The target was a SnoaL-like domain-containing protein.

Target sequence: MSQTEKRESLKLLIEAFNTGDLSLLEKCLAPDAKYTFYGTTKFAGVNDARENIRNLAKEAFPEGIKFWIRQIVVDGDYGAIHWEDLATRSGLRYHNYGVFFVQFEGNKIKHIWEYIDYERFKVFLEYGHYQRNVGESHF

Starting minibinder sequence: MSNVLRKAVEKLKARGASPGDIEKISEKIKAVEAKADKKREDPDLTEEGREKIRNAWFDLADVTANGTPGQVFKYIDAFEKAVDEA

Predicted starting complex, target first:
Amino acid sequence: MSQTEKRESLKLLIEAFNTGDLSLLEKCLAPDAKYTFYGTTKFAGVNDARENIRNLAKEAFPEGIKFWIRQIVVDGDYGAIHWEDLATRSGLRYHNYGVFFVQFEGNKIKHIWEYIDYERFKVFLEYGHYQRNVGESHF
Amino acid sequence: MSNVLRKAVEKLKARGASPGDIEKISEKIKAVEAKADKKREDPDLTEEGREKIRNAWFDLADVTANGTPGQVFKYIDAFEKAVDEA
Repeated sequence: MSQTEKRESLKLLIEAFNTGDLSLLEKCLAPDAKYTFYGTTKFAGVNDARENIRNLAKEAFPEGIKFWIRQIVVDGDYGAIHWEDLATRSGLRYHNYGVFFVQFEGNKIKHIWEYIDYERFKVFLEYGHYQRNVGESHF
Repeated sequence: MSNVLRKAVEKLKARGASPGDIEKISEKIKAVEAKADKKREDPDLTEEGREKIRNAWFDLADVTANGTPGQVFKYIDAFEKAVDEA
């Protein structure tokens, strides 16, 4: 039932983000899992997946993030999650659409490629930074 | 319950909501968010339905972080209604 186990790993990845319980990553990520994020923000590049997820949770989404799965597909050693995500930051509402494209090693996630509406993410980061510096939310 | 809504409840608690209200609100939010998560797996859910649920979820997050317990109870009910009607 490797397709079922691979789907479970993808659901656990989402659950780790949604709950903030990053210990769940030990159940779904390979030991040396990588995370590729595109664009020009400080999160861009190929990074250790555990470190990148921790940094995203702490620095991009300090008030948490909620992923909503739309579809999961698994085919052989690859999979994808089509999702929406929701967050808040100092009164600003964040809503995005995205895809995790995933390579498996066995039933564990070896590599995550994240594709999003980059402009929405960049605006959210800049607005949150600006609001923190001026000390007031203008939601 | 999601990290976003859990942190919103923590803000409500920090603003002085009673332990009884916090316990009841937390229980209700956990239940309605689980219901919403299951509803979003429905392949027949329309984009309009998704938008309604999303807006009600954001409204709930905002009121839980900044409002009164009485307002939170109302917005929990509104979120559940949005999920049921989607």

All structures and binding effects described here were computed, not measured.

## Mutant 1: positions 2 and 3

The binder's Ser2, which lay against target Lys66, became Tyr. Its Asn3, which touched target Thr19 and Gly64 and shared a backbone hydrogen bond with Asn18, became Arg. This variant was predicted to bind about as well as the starting design, which remained the baseline. Tyr2 added contacts with target Asn18 and Thr19, and Arg3 bonded to the target backbone at Ala57, Phe61 and Pro62. Immobilizing a flexible arginine may have offset those gains.

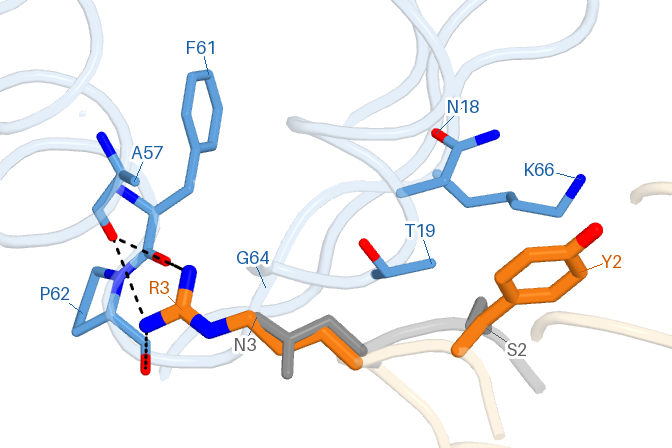
Ser2 to Tyr and Asn3 to Arg near target Asn18, Pro62 and Lys66, with old side chains gray, new ones orange and target residues blue. Only one of the repeated predictions is pictured each time, with dashes for its possible hydrogen bonds; only those that persist from model to model count as bonds in the text.

## Mutant 2: positions 3 and 62

Asn3 to Leu, beside target Thr19, was paired with Asp62 to Leu, replacing helix 3's salt bridge from that position to target Arg93. The predicted effect was favorable, and this became the baseline. Leu3 kept the backbone bond and added target Gly20, while Leu62 rested against target Thr88, Gly91 and Arg93. Either leucine may have helped by burying nonpolar surface.

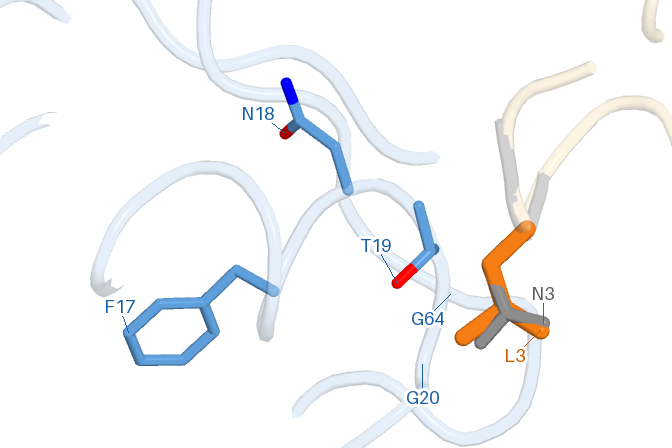
Asn3 to Leu beside target Asn18, Thr19, Gly20 and Gly64.

## Mutant 3: positions 6 and 50

Arg6 to Gln and Arg50 to Leu replaced two binder arginines, the first bonded to target Thr19's backbone and the second lying against target Arg70. The pair was predicted to make a looser binder than the baseline. Gln6 lost the bond, and Leu50 contacted target Trp68 instead. Relieving repulsion between like charges apparently did not repay the lost contacts.

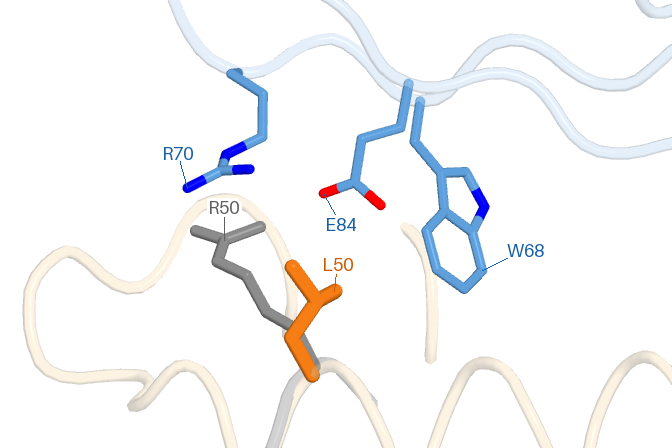
Arg50 to Leu near target Trp68, Arg70 and Glu84.

## Mutant 4: positions 33 and 50

Glu33 to Ile changed a salt-bridge partner of target Lys66, and Arg50 to Asp reversed the charge beside target Arg70. Computed affinity fell far below the baseline. Asp50 paired with Arg70 but also approached the target's negative Glu84, while Ile33 only grazed Lys66. Repulsion and the lost bridge may both have contributed.

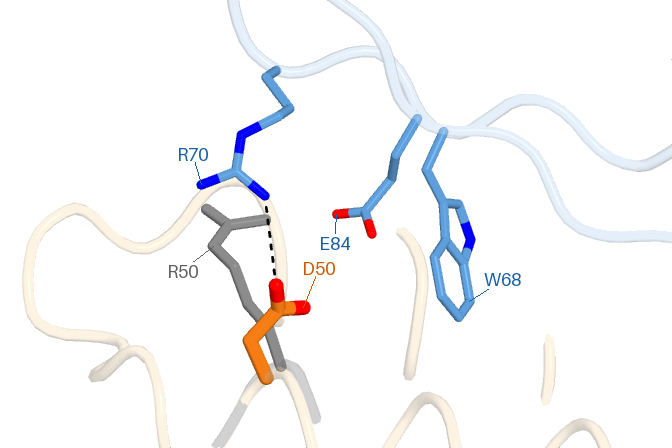
Arg50 to Asp with target Trp68, Arg70 and Glu84.

## Mutant 5: positions 3 and 40

Leu3 to Asn restored the original residue beside target Thr19, Gly20 and Gly64. Arg40 to Gln altered a helix 2 contact with target Trp68 and the Ile69 backbone. Predicted recognition of the target roughly equaled the baseline's. Both glycine contacts and the Ile69 bond disappeared, perhaps balanced by a new hydrogen bond from binder Asp37 to Trp68.

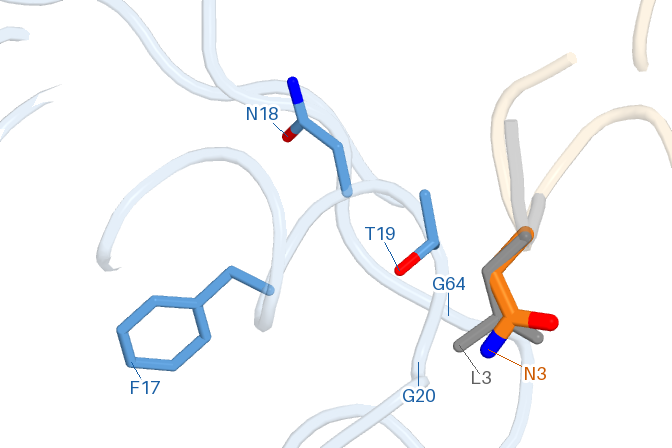
Leu3 to Asn beside target Asn18, Thr19, Gly20 and Gly64.

## Mutant 6: positions 8 and 40

Ala8 to Lys lengthened a helix 1 residue with no consistent target contact, and Arg40 to Ser shortened the one against target Trp68 and Ile69. Modelled association improved, making this the baseline. Lys8 formed a salt bridge with target Glu63, which binder Lys11 gave up, and a hydrogen bond with target Thr88. Ser40 kept both of arginine's contacts, and binder Ala36, Asp37 and Glu41 gained contacts along that target strand. The new lysine, a closer fit of helix 2, or both could explain the gain.

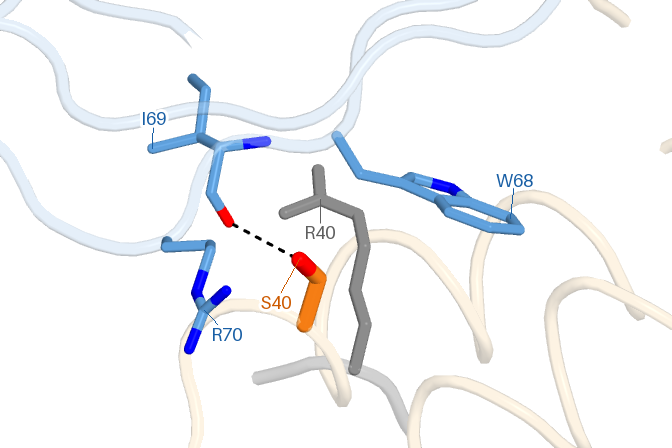
Arg40 to Ser against target Trp68, Ile69 and Arg70.

## Mutant 7: positions 6 and 57

Arg6 to Gln, at the bond to target Thr19, now accompanied Trp57 to Tyr, whose original ring covered target Lys66, Trp68 and Leu86. The variant was predicted to bind much like the baseline. Tyr57 retained those partners, suggesting that a smaller aromatic ring sufficed. Gln6 again lost its bond, which pointed toward Arg50 as the costlier loss in mutant 3.

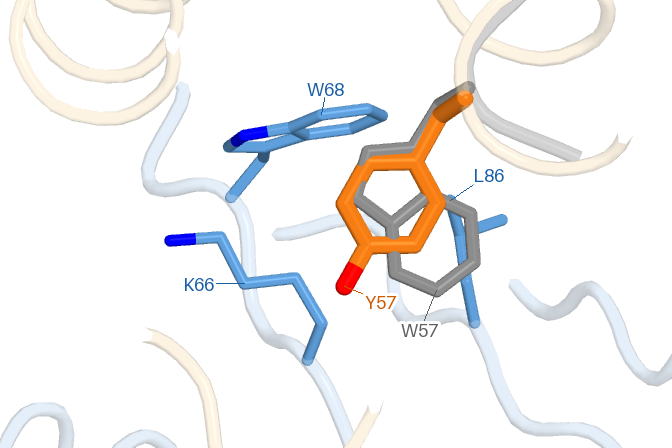
Trp57 to Tyr against target Lys66, Trp68 and Leu86.

## Mutant 8: positions 40 and 41

Ser40 to Asp and Glu41 to Tyr changed neighbors that both contacted target Ile69. The computed effect on binding was strongly unfavorable. Asp40 kept the bond to Ile69's backbone and Tyr41 reached target Lys11, but binder Asp37 lost its bond to target Trp68. Partly burying a carboxylate, or accommodating a bulky ring, may have been costly.

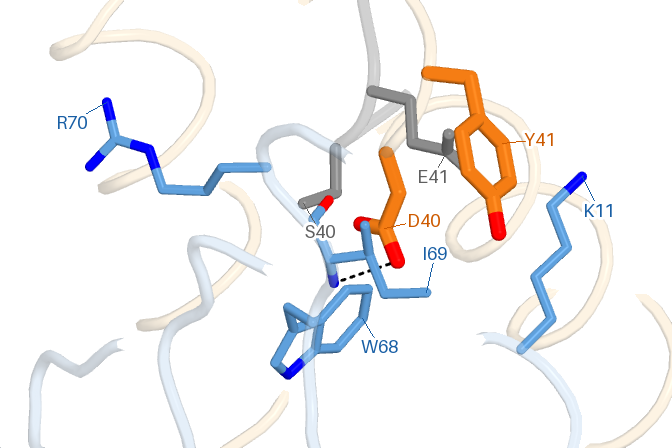
Ser40 to Asp and Glu41 to Tyr near target Lys11, Trp68 and Ile69.

## Mutant 9: positions 3 and 33

Leu3 to Met, beside target Thr19 and Gly64, came with Glu33 to Thr, at a position now only brushing target Lys66. The predicted binder was neither appreciably tighter nor looser. Met3 reproduced leucine's contacts, as suits a similarly nonpolar side chain, and Thr33 stayed peripheral.

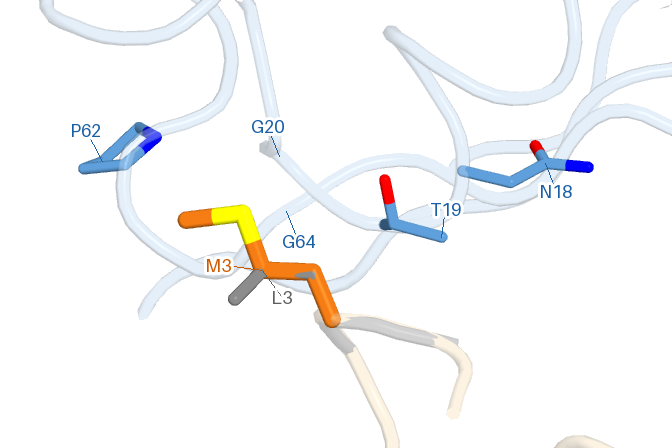
Leu3 to Met beside target Asn18, Thr19 and Gly64.

## Mutant 10: positions 40 and 41

Ser40 to His and Glu41 to Met revisited the pair facing target Trp68 and Ile69. Computed affinity approximately matched the baseline. His40 touched Trp68 and Met41 touched Ile69, but the bond to Ile69's backbone was gone, suggesting that it was dispensable.

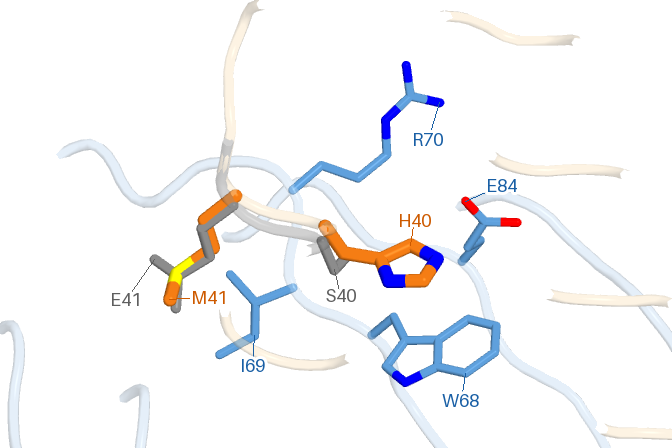
Ser40 to His and Glu41 to Met near target Trp68 and Ile69.

## Mutant 11: positions 2 and 3

Ser2 to Arg changed a neighbor of target Lys66, and Leu3 to Thr changed the residue bonded to target Asn18. Predicted recognition was poorer than in the baseline. Arg2 made a backbone bond with target Thr19, but Thr3 lost the Asn18 bond, and binder Arg6 and Lys7 lost their bonds to the target backbone. Threonine, branched close to its backbone, may have unsettled the start of helix 1.

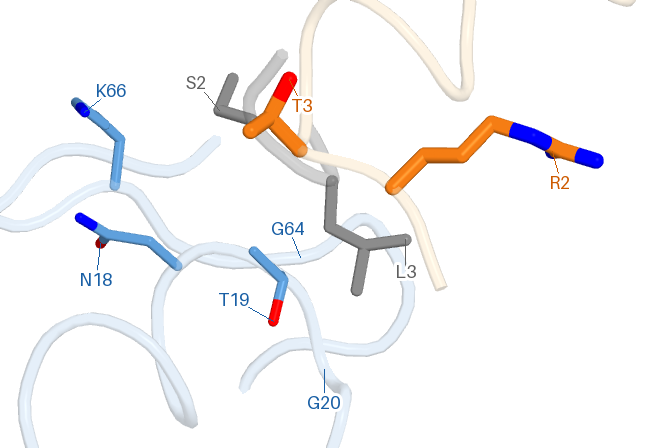
Ser2 to Arg and Leu3 to Thr near target Asn18, Thr19 and Lys66.

## Mutant 12: positions 36 and 50

Ala36 to Val added bulk against target Trp68, while Arg50 to Lys kept the charge beside target Arg70. Modelled association deteriorated. Lys50 gained a salt bridge with target Glu84, but binder Glu47 lost its bridge to Arg70. Val36 still touched Trp68, possibly crowding it, since binder Asp37 lost its bond to that ring.

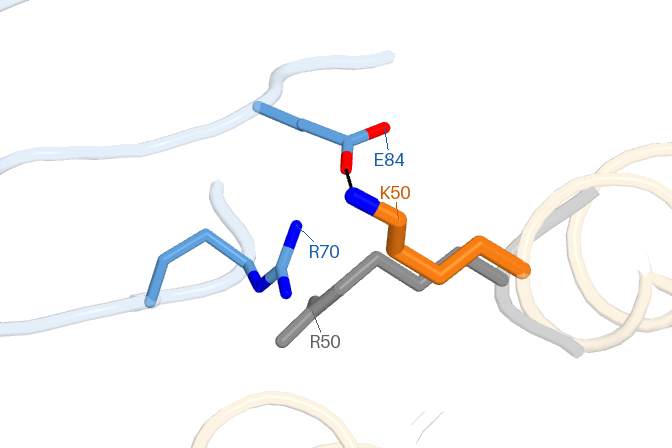
Arg50 to Lys with target Arg70 and Glu84.

## Mutant 13: positions 3 and 4

Leu3 to Tyr and Val4 to Arg enlarged two residues resting on target Gly64, with Val4 also touching Ile65. This variant was predicted to bind far worse. Arg4 bonded to target Glu63 and Thr88 but abandoned valine's contacts, and Tyr3 lost the backbone bond to target Asn18. The new polar contacts probably could not replace a snug fit.

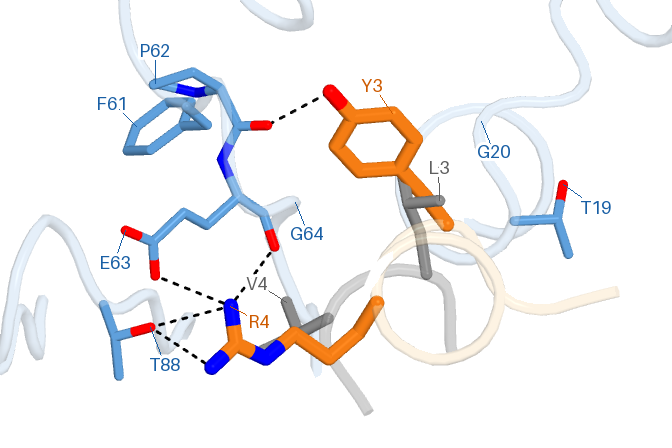
Leu3 to Tyr and Val4 to Arg near target Gly20, Glu63, Gly64 and Thr88.

## Mutant 14: positions 3 and 41

Leu3 to Ala trimmed the side chain against target Thr19 and Gly64, and Glu41 to Gln removed a charge beside target Ile69. The predicted effect was essentially neutral. Gln41 kept its contact, while Ala3 lost Gly64 but retained the bond to target Asn18. Backbone placement seemed more important at position 3 than bulk.

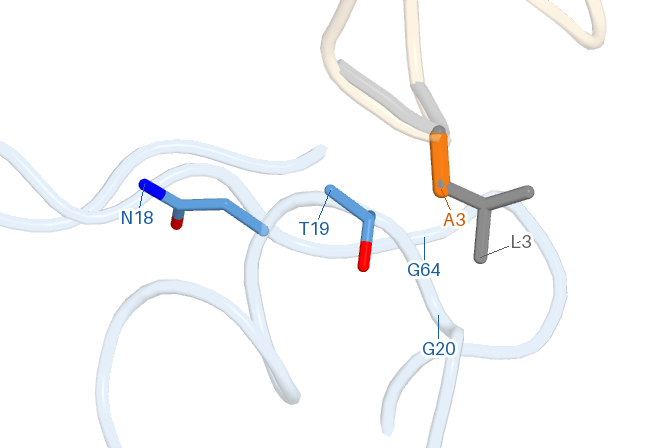
Leu3 to Ala beside target Asn18, Thr19 and Gly64.

## Mutant 15: positions 54 and 57

Arg54 to Ala removed a side chain that bonded to target Glu84 and His95, and Trp57 to Phe shrank the ring over target Lys66, Trp68 and Leu86. Together they left predicted binding about as tight as before. Phe57 kept tryptophan's partners, whereas Ala54 scarcely reached the target. The contacts did not explain why losing arginine's bonds was tolerated.

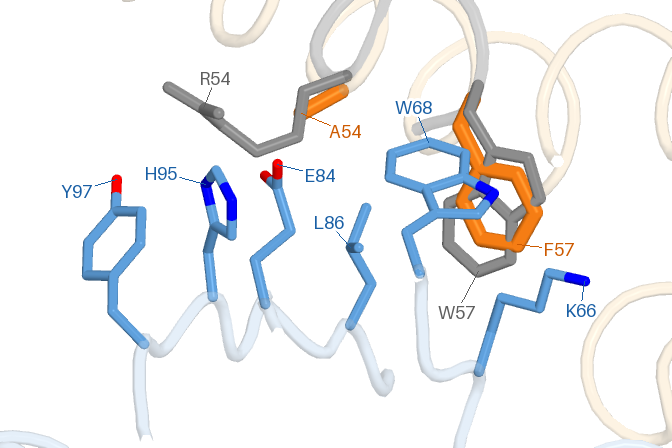
Arg54 to Ala and Trp57 to Phe near target Trp68, Glu84, Leu86 and His95.

## Mutant 16: positions 36 and 58

Ala36 to Leu, against target Trp68, accompanied Phe58 to Tyr, among target Leu86, Thr88, Arg93 and His95. Computed affinity decreased. Tyr58 traded His95 for a bond to target Tyr94's backbone. Leu36 touched Trp68, but binder Asp37, Ser40 and Trp57 all lost contacts with it, again suggesting crowding, although the tyrosine could share the blame.

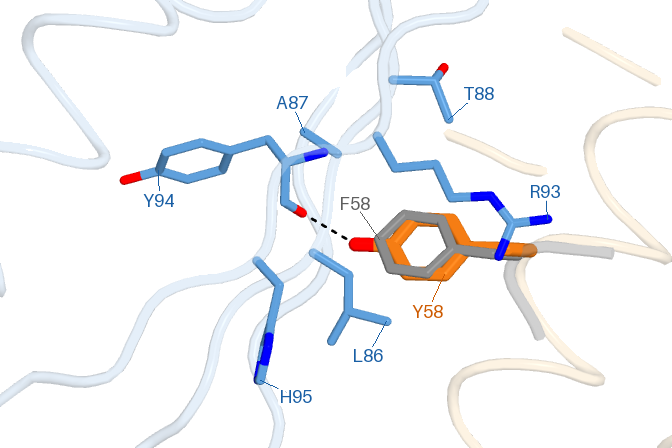
Phe58 to Tyr among target Leu86, Thr88, Arg93, Tyr94 and His95.

## Mutant 17: positions 23 and 40

Glu23 to Ala lay away from the interface, while Ser40 to Gln faced target Trp68 and Ile69. Predicted recognition was about equal to the baseline's. Gln40 kept only the Trp68 contact. Serine thus seemed unnecessary, hinting that Lys8 contributed to mutant 6's gain.

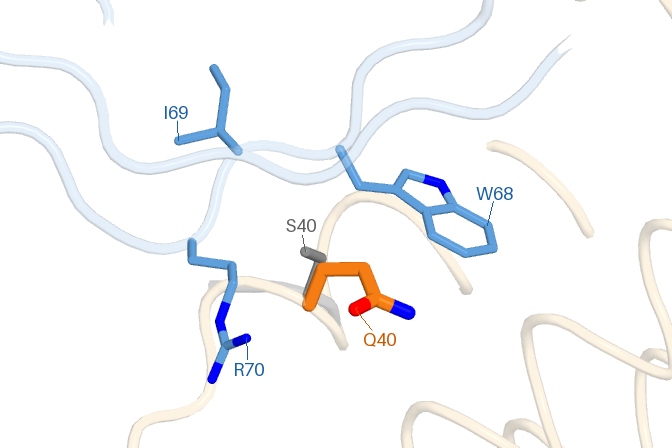
Ser40 to Gln against target Trp68, Ile69 and Arg70.

## Mutant 18: positions 23 and 83

Glu23 to Ala in helix 2 and Val83 to Ile in helix 4 changed residues without lasting target contacts. Modelled association seemed to hold. Neither replacement engaged the target, which likely explained the result.

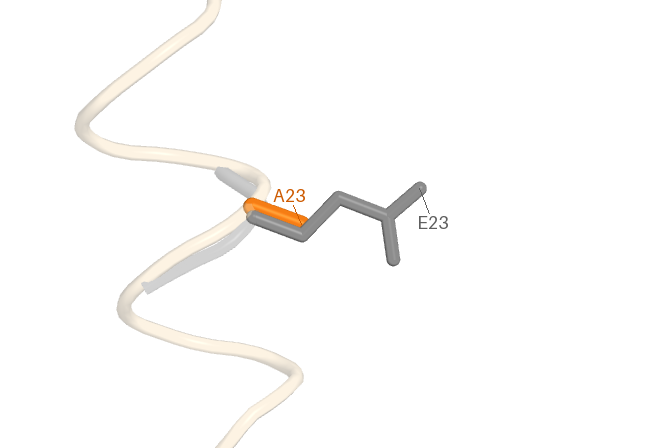
Glu23 to Ala, with no target residue near enough to show.

## Mutant 19: positions 7 and 79

Lys7 to Gln changed a residue touching target Glu63 and bonded to Pro62's backbone, and Phe79 to Asp replaced a ring that grazed target Trp68. The predicted effect was unfavorable. Gln7 kept lysine's contacts, but Asp79 made none, and binder Ala36, Ser40 and Glu41 lost contacts with target Trp68 or Ile69. Phe79 may have supported helix 2 from within the binder.

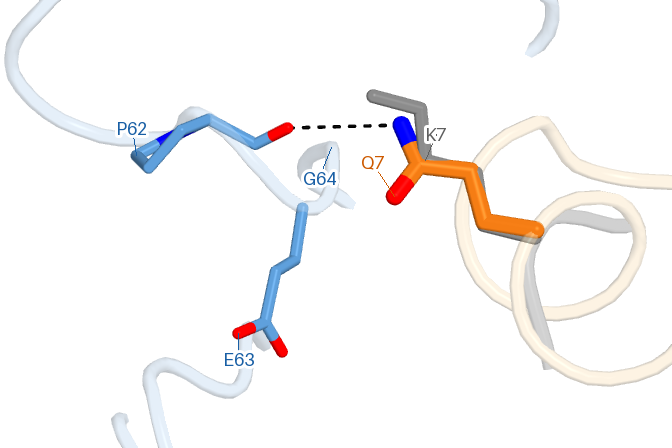
Lys7 to Gln beside target Pro62, Glu63 and Gly64.

## The best design and its lessons

Mutant 6 was best overall, with predicted binding far better than the start. It carried Asn3 to Leu, Ala8 to Lys, Arg40 to Ser and Asp62 to Leu.

Final sequence: MSLVLRKKVEKLKARGASPGDIEKISEKIKAVEAKADKKSEDPDLTEEGREKIRNAWFDLALVTANGTPGQVFKYIDAFEKAVDEA

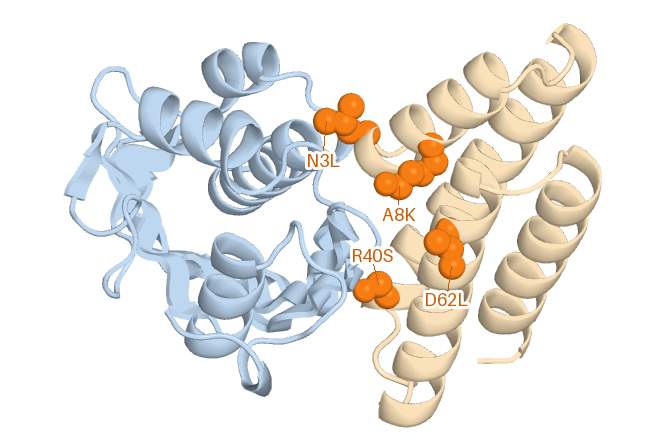
The final complex, with the target pale blue, the binder pale orange and side chains changed from the start as orange spheres.

On binder helix 1, the predictions favored a residue 3 that preserved the backbone bond to target Asn18, as Leu, Met and Ala did. Beside it, they favored compact Val4 against target Gly64 and Ile65, and positive Lys8 near target Glu63. On helix 2, they favored small Ala36 and hydrogen-bonding Asp37 at target Trp68, with Ser, His or Gln at position 40.

On helix 3, the favored designs kept Glu47 and Arg50 at target Arg70, an aromatic residue 57 and Phe58 over target Leu86, and Asp59 at target Arg93. Leu62 was carried forward but made no consistent contact in the final model.

The predictions argued against Thr or Tyr at binder position 3, Arg at 4, extra bulk at 36, Asp at 40 or 79, and replacing Arg50. Because every mutation came paired with another, each of these preferences remains an inference.